Interviewer: Our starting design is an 86-residue minibinder against ribosomal RNA large subunit methyltransferase H from Betaproteobacteria.

The target sequence is MKLLVIAVGHKMPQWVQIACEDYLKRMPREYTLEVKELKPDITPSKEALKIRQVIAKGDHVIAMDEHGMDITTLHMSKTMTNWRLLGKNIALIIGGANGLDQSILQMANEIWRLSSLTLPHAMARLLLIEQLYRSYTILENHPYHRE

The binder starts as HETLEELLEFASKELAKAKKQIKNGEYKNARDTFQRILKHMEKKLEEPDKDDSEEPKKLIAELVMEMFSSLTEMEDLEEEVAEREQ

Predicted complex (target, then binder):
């Protein structure tokens, strides 16, 4: 199955990018993790057009929003299992500085809150990638999740 | 100008504090400590980056990964507690 993180923004510091790449390398072929970077646009509405072009038909779409549902990495691991069993891929969407357009939130199958903390937008991608890796390690009973 | 080394020293000390707070069940205090680290790092991100050295950036990346691993663990624990109280 493929996990596609669609992130609006290009301005990550190198130390954040190094960390993201480390987690991507740890992900197995059974849960291929990819990141698609979309550059910001004038409005979230124009960004939404670009986002829709990347989402494949039949993907399970998850949007990140501050008003979304709080979830655990155990819940994430169950979502990954459920959609893998159905042969579906997952698209996870992180908006730019102005957030996601309402049309993206309305089309999403689930809306999650990434963290209770206020995150710099450059780091939101890294936290999501860490949570996805942790969720995978739960499925494989890998010691990382118990640290 | 704060160097990357000074940033690393600050963040390492605060992360150790947050981990101790988590062990003691002081989740609100740990959250405040994580927020201080994130605010400090955001401030550094707004400064012009003219340091091309890779090794301090790699050390900071490792610290950020450890910080987010601890943060996620804490938030999972907080959510589990909230669910049991319902």
């Amino acid at each position: 199955m493929k996990l596609l993180v669609i992130a609006v923004g290009h301005k990550m510091p190198q130390w954040v990018q190094i960390a993201c790449e480390d987690y991507l390398k740890r992900m197995p072929r059974e849960y291929t993790l990819e990141v698609k970077e979309l550059k910001p646009d004038i409005t979230p509405s124009k960004e939404a057009l670009k986002i829709r072009q990347v989402i494949a038909k039949g993907d399970h779409v998850i949007a990140m929003d501050e008003h979304g549902m709080d979830i655990t990495t155990l819940h994430m691991s169950k979502t990954m299992t459920n959609w893998r069993l159905l042969g579906k891929n997952i698209a996870l969407i992180i908006g730019g500085a102005n957030g996601l357009d309402q049309s993206i939130l309305q089309m999403a199958n689930e809306i999650w809150r990434l963290s209770s903390l206020t995150l710099p937008h450059a780091m939101a991608r890294l936290l999501l990638i860490e949570q996805l890796y942790r969720s995978y390690t739960i499925l494989e009973n890998h010691p990382y999740h118990r640290e | 100008h704060e160097t990357l080394e000074e940033l690393l020293e600050f963040a390492s000390k605060e992360l150790a504090k947050a981990k101790k707070q988590i062990k003691n069940g002081e989740y609100k205090n740990a959250r405040d400590t994580f927020q201080r680290i994130l605010k400090h790092m955001e401030k550094k991100l707004e400064e012009p980056d003219k340091d091309d050295s890779e090794e301090p950036k790699k050390l900071i990346a490792e610290l950020v990964m450890e910080m987010f691993s601890s943060l996620t663990e804490m938030e999972d624990l907080e959510e589990e507690v909230a669910e049991r109280e319902q």

How does it sit?

Designer: Every structure and binding effect here is computed, not measured. The binder's second helix lies along the target loop from Ser116 to Pro120. Its third runs from target Trp15, across the hydrophobic Met123, Leu126 and Leu127, to a polar patch around target Thr72 and Thr73.

Interviewer: What happens with binder Leu71 to Ile and Glu75 to Arg? The leucine touches target Leu117 and Leu127; the glutamate hydrogen-bonds to target Ser115 and Ser116.

Designer: Predicted binding is about the same, so the starting design remains the current lead. The isoleucine loses Leu127, while the arginine bonds instead to target Thr73, Gln131 and the Ile71 backbone. Gains may offset losses.

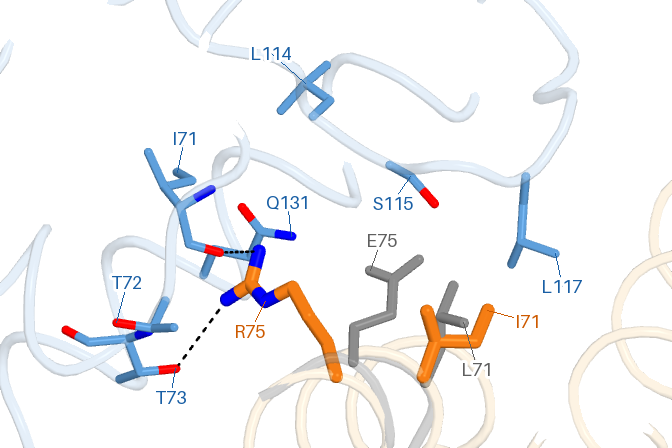
Glu75 to Arg and Leu71 to Ile, with old side chains gray, new ones orange, and target residues including Thr73, Leu117 and Gln131 blue. Throughout, dashed lines are the polar contacts of just the one model drawn; only those that persist from model to model count as bonds in the text.

Interviewer: And Glu42 to Arg with Asp76 to Met? The glutamate rests on target Pro120; the aspartate touches target Thr72 and bonds to Thr73.

Designer: Predicted binding is far weaker. Arginine keeps Pro120, but methionine finds no steady partner. Losing the bonds to the threonine's side chain and backbone is the likely cost.

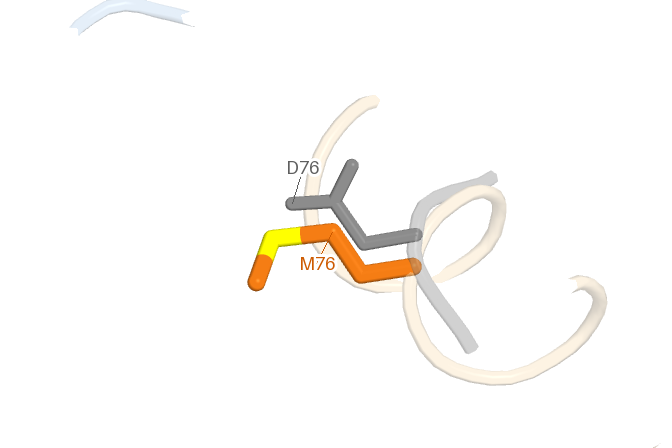
Asp76 to Met, with the old binder laid onto the new pose and no target residue close enough to draw.

Interviewer: What about Leu38 to Asn and Glu79 to Ala? Leucine nestles against target Leu117, Leu119 and Pro120; glutamate touches target Thr72, near the like-charged Asp70.

Designer: This is a poorer predicted binder. Asparagine bonds to the target's Thr118 backbone but gives up the hydrophobic contacts, which probably outweighs any repulsion that alanine relieves.

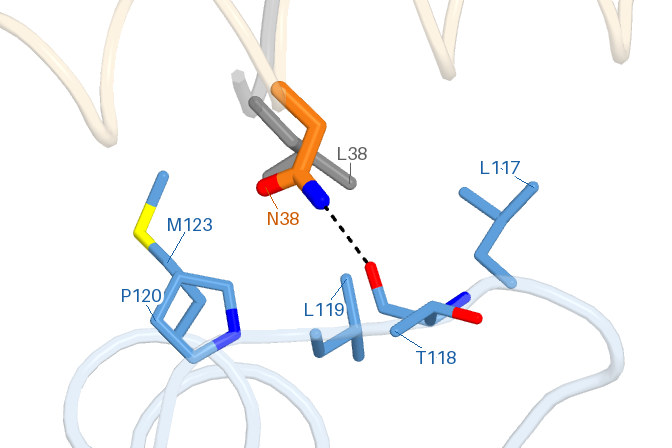
Leu38 to Asn beside target Leu117, Thr118, Leu119 and Pro120.

Interviewer: Take Met41 to Val and Thr72 to Tyr. Methionine meets target Met123; the binder's threonine bonds to target Glu130 and touches Gln131 and Arg134.

Designer: The pair is predicted to weaken binding. Valine hardly reaches Met123, tyrosine lies against target Leu127 and Gln131 without the Glu130 bond, and the binder shifts. The ring may be too bulky here.

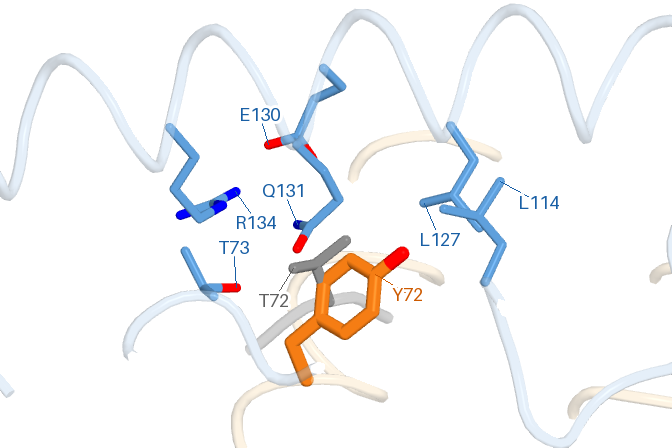
Binder Thr72 to Tyr among target Leu127, Glu130, Gln131 and Arg134.

Interviewer: How do Gln35 to Tyr and Glu75 to Asp fare? Glutamine bonds to the target's Thr118 backbone, glutamate to its Ser115 and Ser116.

Designer: They make a much poorer predicted binder. Tyrosine only grazes Thr118, and the shorter aspartate bonds to Ser116 alone. Both plausibly loosen the hold on the same loop.

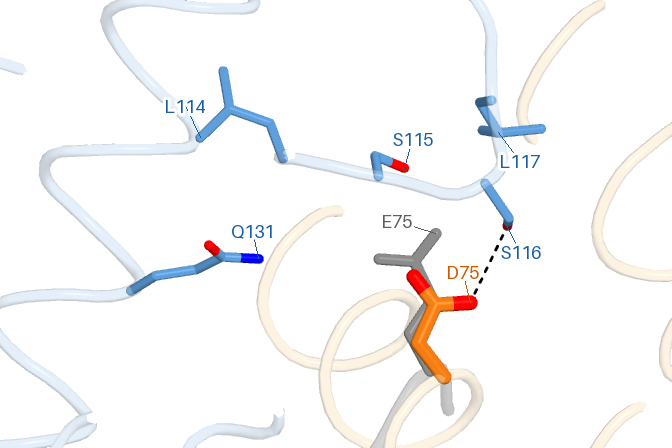
Glu75 to Asp near target Ser115 and Ser116.

Interviewer: Suppose Glu75 to Leu replaces that serine-binding side chain, alongside Ser69 to Leu, where the binder's serine bonds to target Arg134.

Designer: Predicted binding is weaker. Binder Leu69 meets target Tyr144, and Leu75 just brushes Ser115. Hydrocarbon side chains cannot replace the lost hydrogen bonds, which likely explains it.

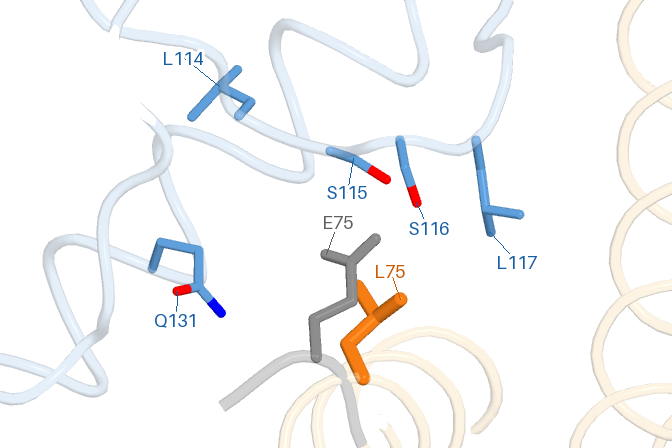
Glu75 to Leu near target Ser115 and Ser116.

Interviewer: And Arg31 to Ser with Met65 to Val? Arginine bonds to target Ser116 and touches Leu117; methionine spans target Ala19, Asp22 and Tyr23.

Designer: These are predicted to weaken binding. Serine loses the bond and scarcely reaches Leu117, while valine loses Asp22 and a backbone bond to Tyr23. Both may be too short.

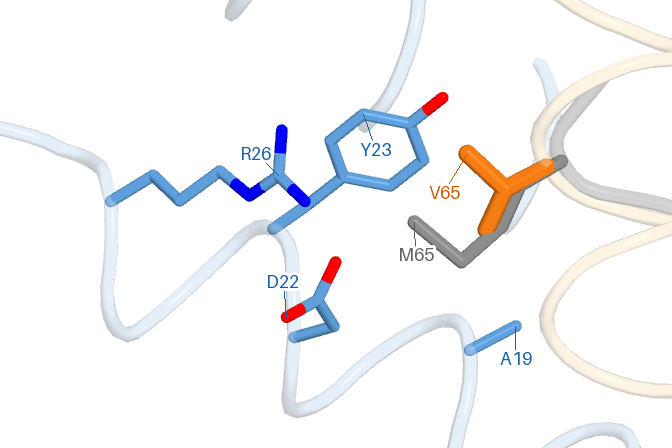
Met65 to Val facing target Ala19, Asp22 and Tyr23.

Interviewer: What of Gln35 to Ser and Ala61 to Val? Glutamine holds target Thr118, and alanine sits against target Ile18 and Ala19.

Designer: That design is a poorer predicted binder. Serine loses Thr118, and valine trades Ile18 for target Trp15. Binder Thr72 also loses its bond to target Glu130, so the extra bulk may nudge the helix.

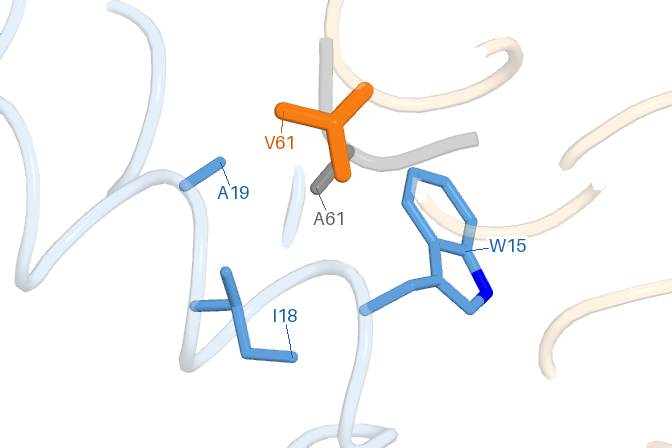
Ala61 to Val beside target Trp15, Ile18 and Ala19.

Interviewer: Consider Ala61 to Gln at that same spot, plus Lys58 to Leu, where lysine skims target Ile18.

Designer: Predicted binding comes out weaker. Leucine makes no lasting contact. Glutamine keeps target Ala19 and bonds to Asp22, but binder Met65 loses both, suggesting that the neighbours compete for room.

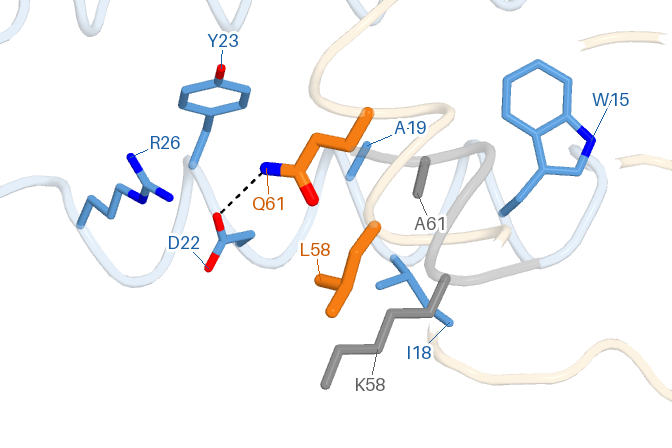
Ala61 to Gln and Lys58 to Leu opposite target Ile18, Ala19 and Asp22.

Interviewer: What follows from Arg31 to Trp and Asp76 to Gln? Arginine engages target Ser116 and Leu117, aspartate target Thr72 and Thr73.

Designer: Weaker predicted binding. Tryptophan keeps only Leu117, and glutamine leaves the threonines for glancing contact around target Arg134. Aspartate's short reach and charge seem suited to that site, though both mutations remove hydrogen bonds.

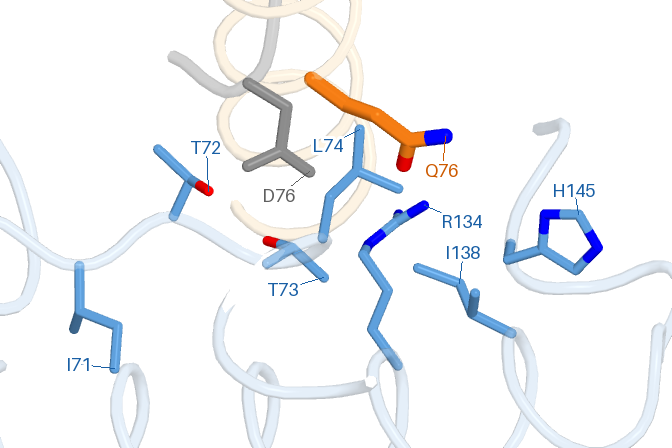
Asp76 to Gln with target Thr72, Thr73, Arg134 and His145.

Interviewer: How about Arg31 to Lys, again by target Ser116 and Leu117, with Pro56 to Ile, where proline has no steady target contact?

Designer: The pair is predicted to strengthen binding, and both mutations carry forward in the current lead. Lysine keeps Leu117 without the Ser116 bond. Binder Phe34 gains target Leu117, and binder Leu45 gains target Pro120 and Met123. Replacing proline may let the third helix settle differently, but neither mutation is tested alone.

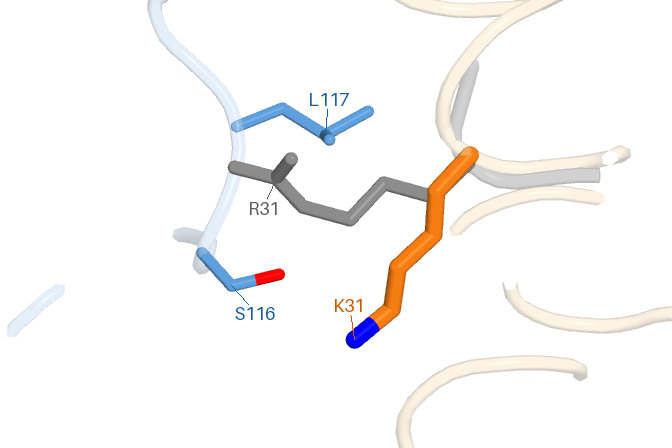
Arg31 to Lys beside target Ser116 and Leu117.

Interviewer: And Phe34 to Leu with Glu73 to Ile? The ring leans on target Leu117; glutamate lightly touches target Arg134 and Glu147.

Designer: Predicted binding is weaker than the current lead's. Isoleucine makes firmer contact with Arg134 and Glu147, but leucine nearly loses Leu117, perhaps lacking the ring's reach.

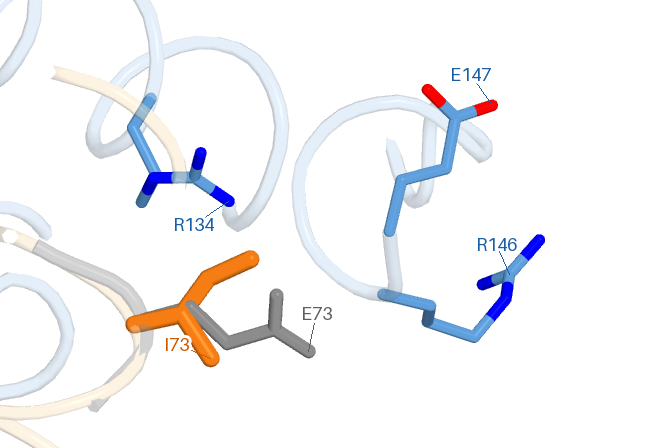
Glu73 to Ile near target Arg134, Arg146 and Glu147.

Interviewer: What if Leu38 to Asn accompanies Glu73 to Gln? Leucine covers target Leu117, Leu119 and Pro120, while glutamate has those same light contacts.

Designer: That is predicted to weaken binding greatly. Glutamine bonds to the target's Glu147 backbone, but asparagine merely skims the loop. As before, a polar side chain appears ill suited to this greasy patch.

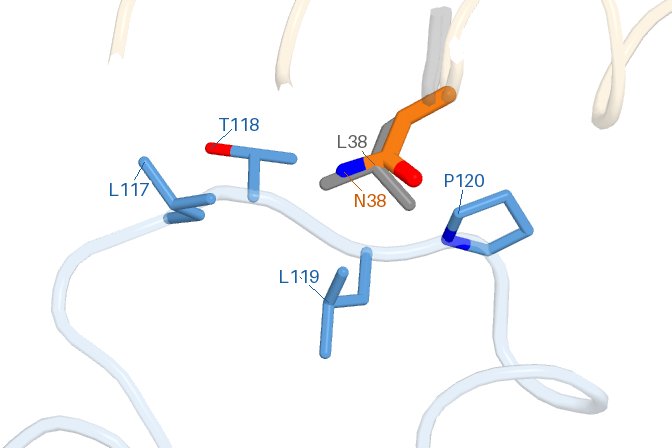
Leu38 to Asn facing target Leu117 through Pro120.

Interviewer: Take Leu45 to Val and Met65 to Gly. Leucine touches target Pro13, Trp15, Pro120 and Met123; methionine covers target Ala19, Asp22 and Tyr23.

Designer: It is a poorer predicted binder. Valine loses Pro120, and glycine retains only the backbone bond to Tyr23. Less buried surface probably matters, and glycine also tends to destabilize helices.

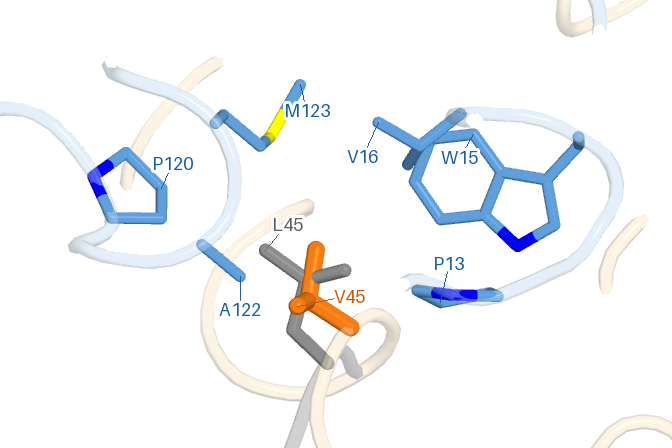
Leu45 to Val among target Pro13, Trp15, Pro120 and Met123.

Interviewer: What about Leu38 to Phe, on the target's Leu117, Leu119 and Pro120, with Glu79 to Gln, against its Thr72?

Designer: Predicted binding is essentially unchanged, and the current lead stays. Both replacements keep those contacts, suggesting that the loop accepts a larger hydrophobic partner.

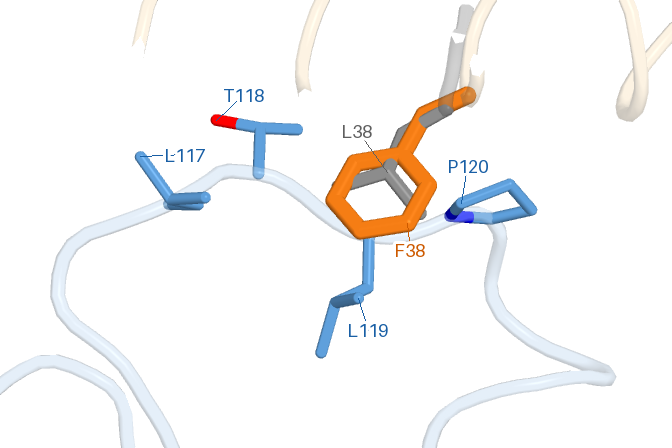
Leu38 to Phe beside target Leu117, Leu119 and Pro120.

Interviewer: And Gln35 to Ser with Ile60 to Ala? Glutamine bonds to target Thr118; isoleucine rests on target Trp15.

Designer: Predicted binding holds about level, and neither is kept. Alanine still touches Trp15, while serine loses Thr118, so that bond seems dispensable in this setting.

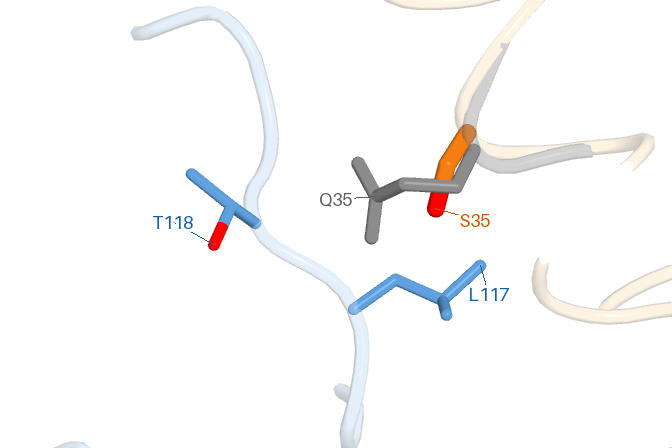
Gln35 to Ser near target Leu117 and Thr118.

Interviewer: How do Ile60 to Thr and Phe68 to His fare? Isoleucine meets target Trp15; phenylalanine lies across target Met123, Leu126, Leu127 and Glu130.

Designer: Predicted binding is far weaker. The binder cannot be placed reliably, so there are no new contacts to interpret. Burying polar groups against hydrophobic surfaces is a plausible cause.

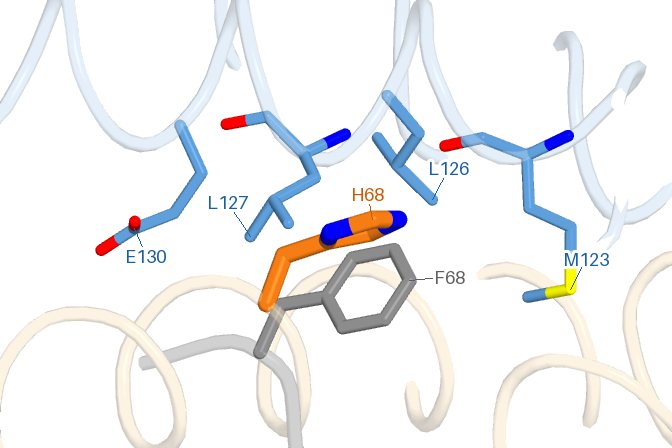
Phe68 to His, laid onto the earlier design's pose, with target Met123, Leu126, Leu127 and Glu130.

Interviewer: Consider Leu38 to Ala and Leu71 to Ile. The first leucine covers target Leu117, Leu119 and Pro120, the second target Leu117 and Leu127.

Designer: Together they are predicted to weaken binding. Alanine hardly reaches the loop, isoleucine loses Leu127, and binder Phe34 loses Leu117. The hydrophobic cluster is probably underfilled.

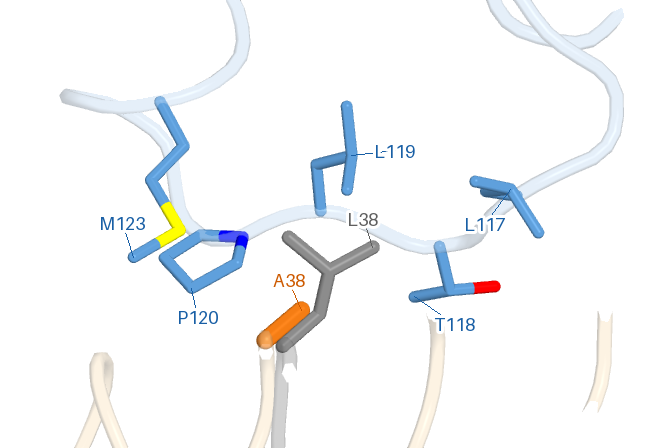
Leu38 to Ala opposite target Leu117, Leu119, Pro120 and Met123.

Interviewer: What of Phe68 to Val and Glu75 to Lys? The ring touches target Met123, Leu126, Leu127 and Glu130; glutamate bonds to target Ser115 and Ser116.

Designer: This is a better predicted binder and becomes the current lead. Valine keeps all but Met123, which binder Leu38 picks up. Lysine bonds to the backbone of target Arg113 and Leu114 and lies against Asp70. Its positive charge should suit carbonyl oxygens and that acid, although the two mutations' contributions cannot be separated.

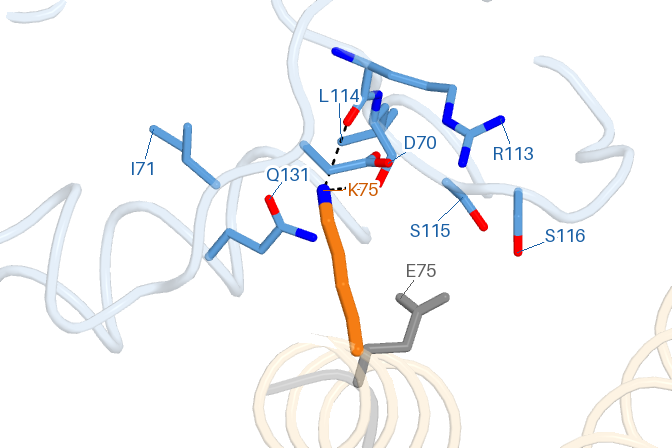
Glu75 to Lys with target Asp70, Arg113, Leu114, Ser115 and Ser116.

Interviewer: Which design is best overall?

Designer: That one, carrying Arg31 to Lys, Pro56 to Ile, Phe68 to Val and Glu75 to Lys. Its predicted binding is far stronger than the starting design's, with a confidently modelled interface in which binder Lys31 also bonds to target Ser116.

Its sequence is HETLEELLEFASKELAKAKKQIKNGEYKNAKDTFQRILKHMEKKLEEPDKDDSEEIKKLIAELVMEMVSSLTEMKDLEEEVAEREQ

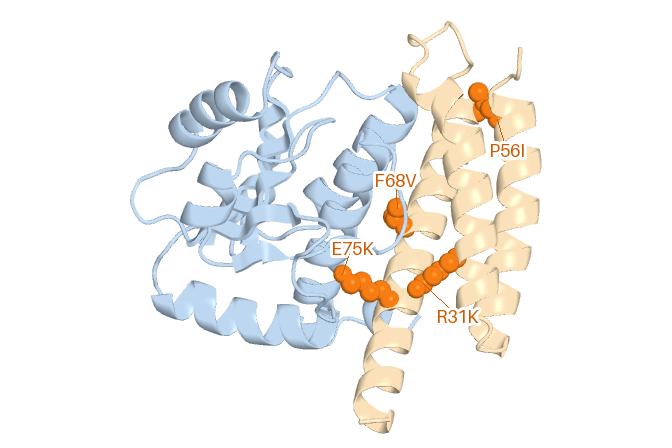
The whole final complex, with the target pale blue, the binder pale orange and the side chains that differ from the start as orange spheres.

Interviewer: So what does this target want from a binder?

Designer: Since the mutations come in pairs, each preference is an inference. The predictions favor a hydrophobic centre: leucine or phenylalanine at binder position 38 and phenylalanine at 34 for the loop around target Leu117, leucine at 45 for target Trp15 and Pro120, and methionine at 65 for target Ala19 through Tyr23. Position 68 should stay nonpolar over target Leu126 and Leu127, though valine suffices, and position 61 should stay small.

Around that centre they favor well-placed polar groups: lysine or arginine at 31 for target Ser116, serine at 69 and threonine at 72 for target Arg134 and Glu130, and aspartate at 76 for target Thr73. Position 75 suits a long, charged side chain, with lysine beside target Asp70 in the best design. They disfavor asparagine or alanine at 38, polar replacements at 60 and 68 together, shortening 65, enlarging 61 or 72, aspartate or leucine at 75, and giving up the aspartate at 76.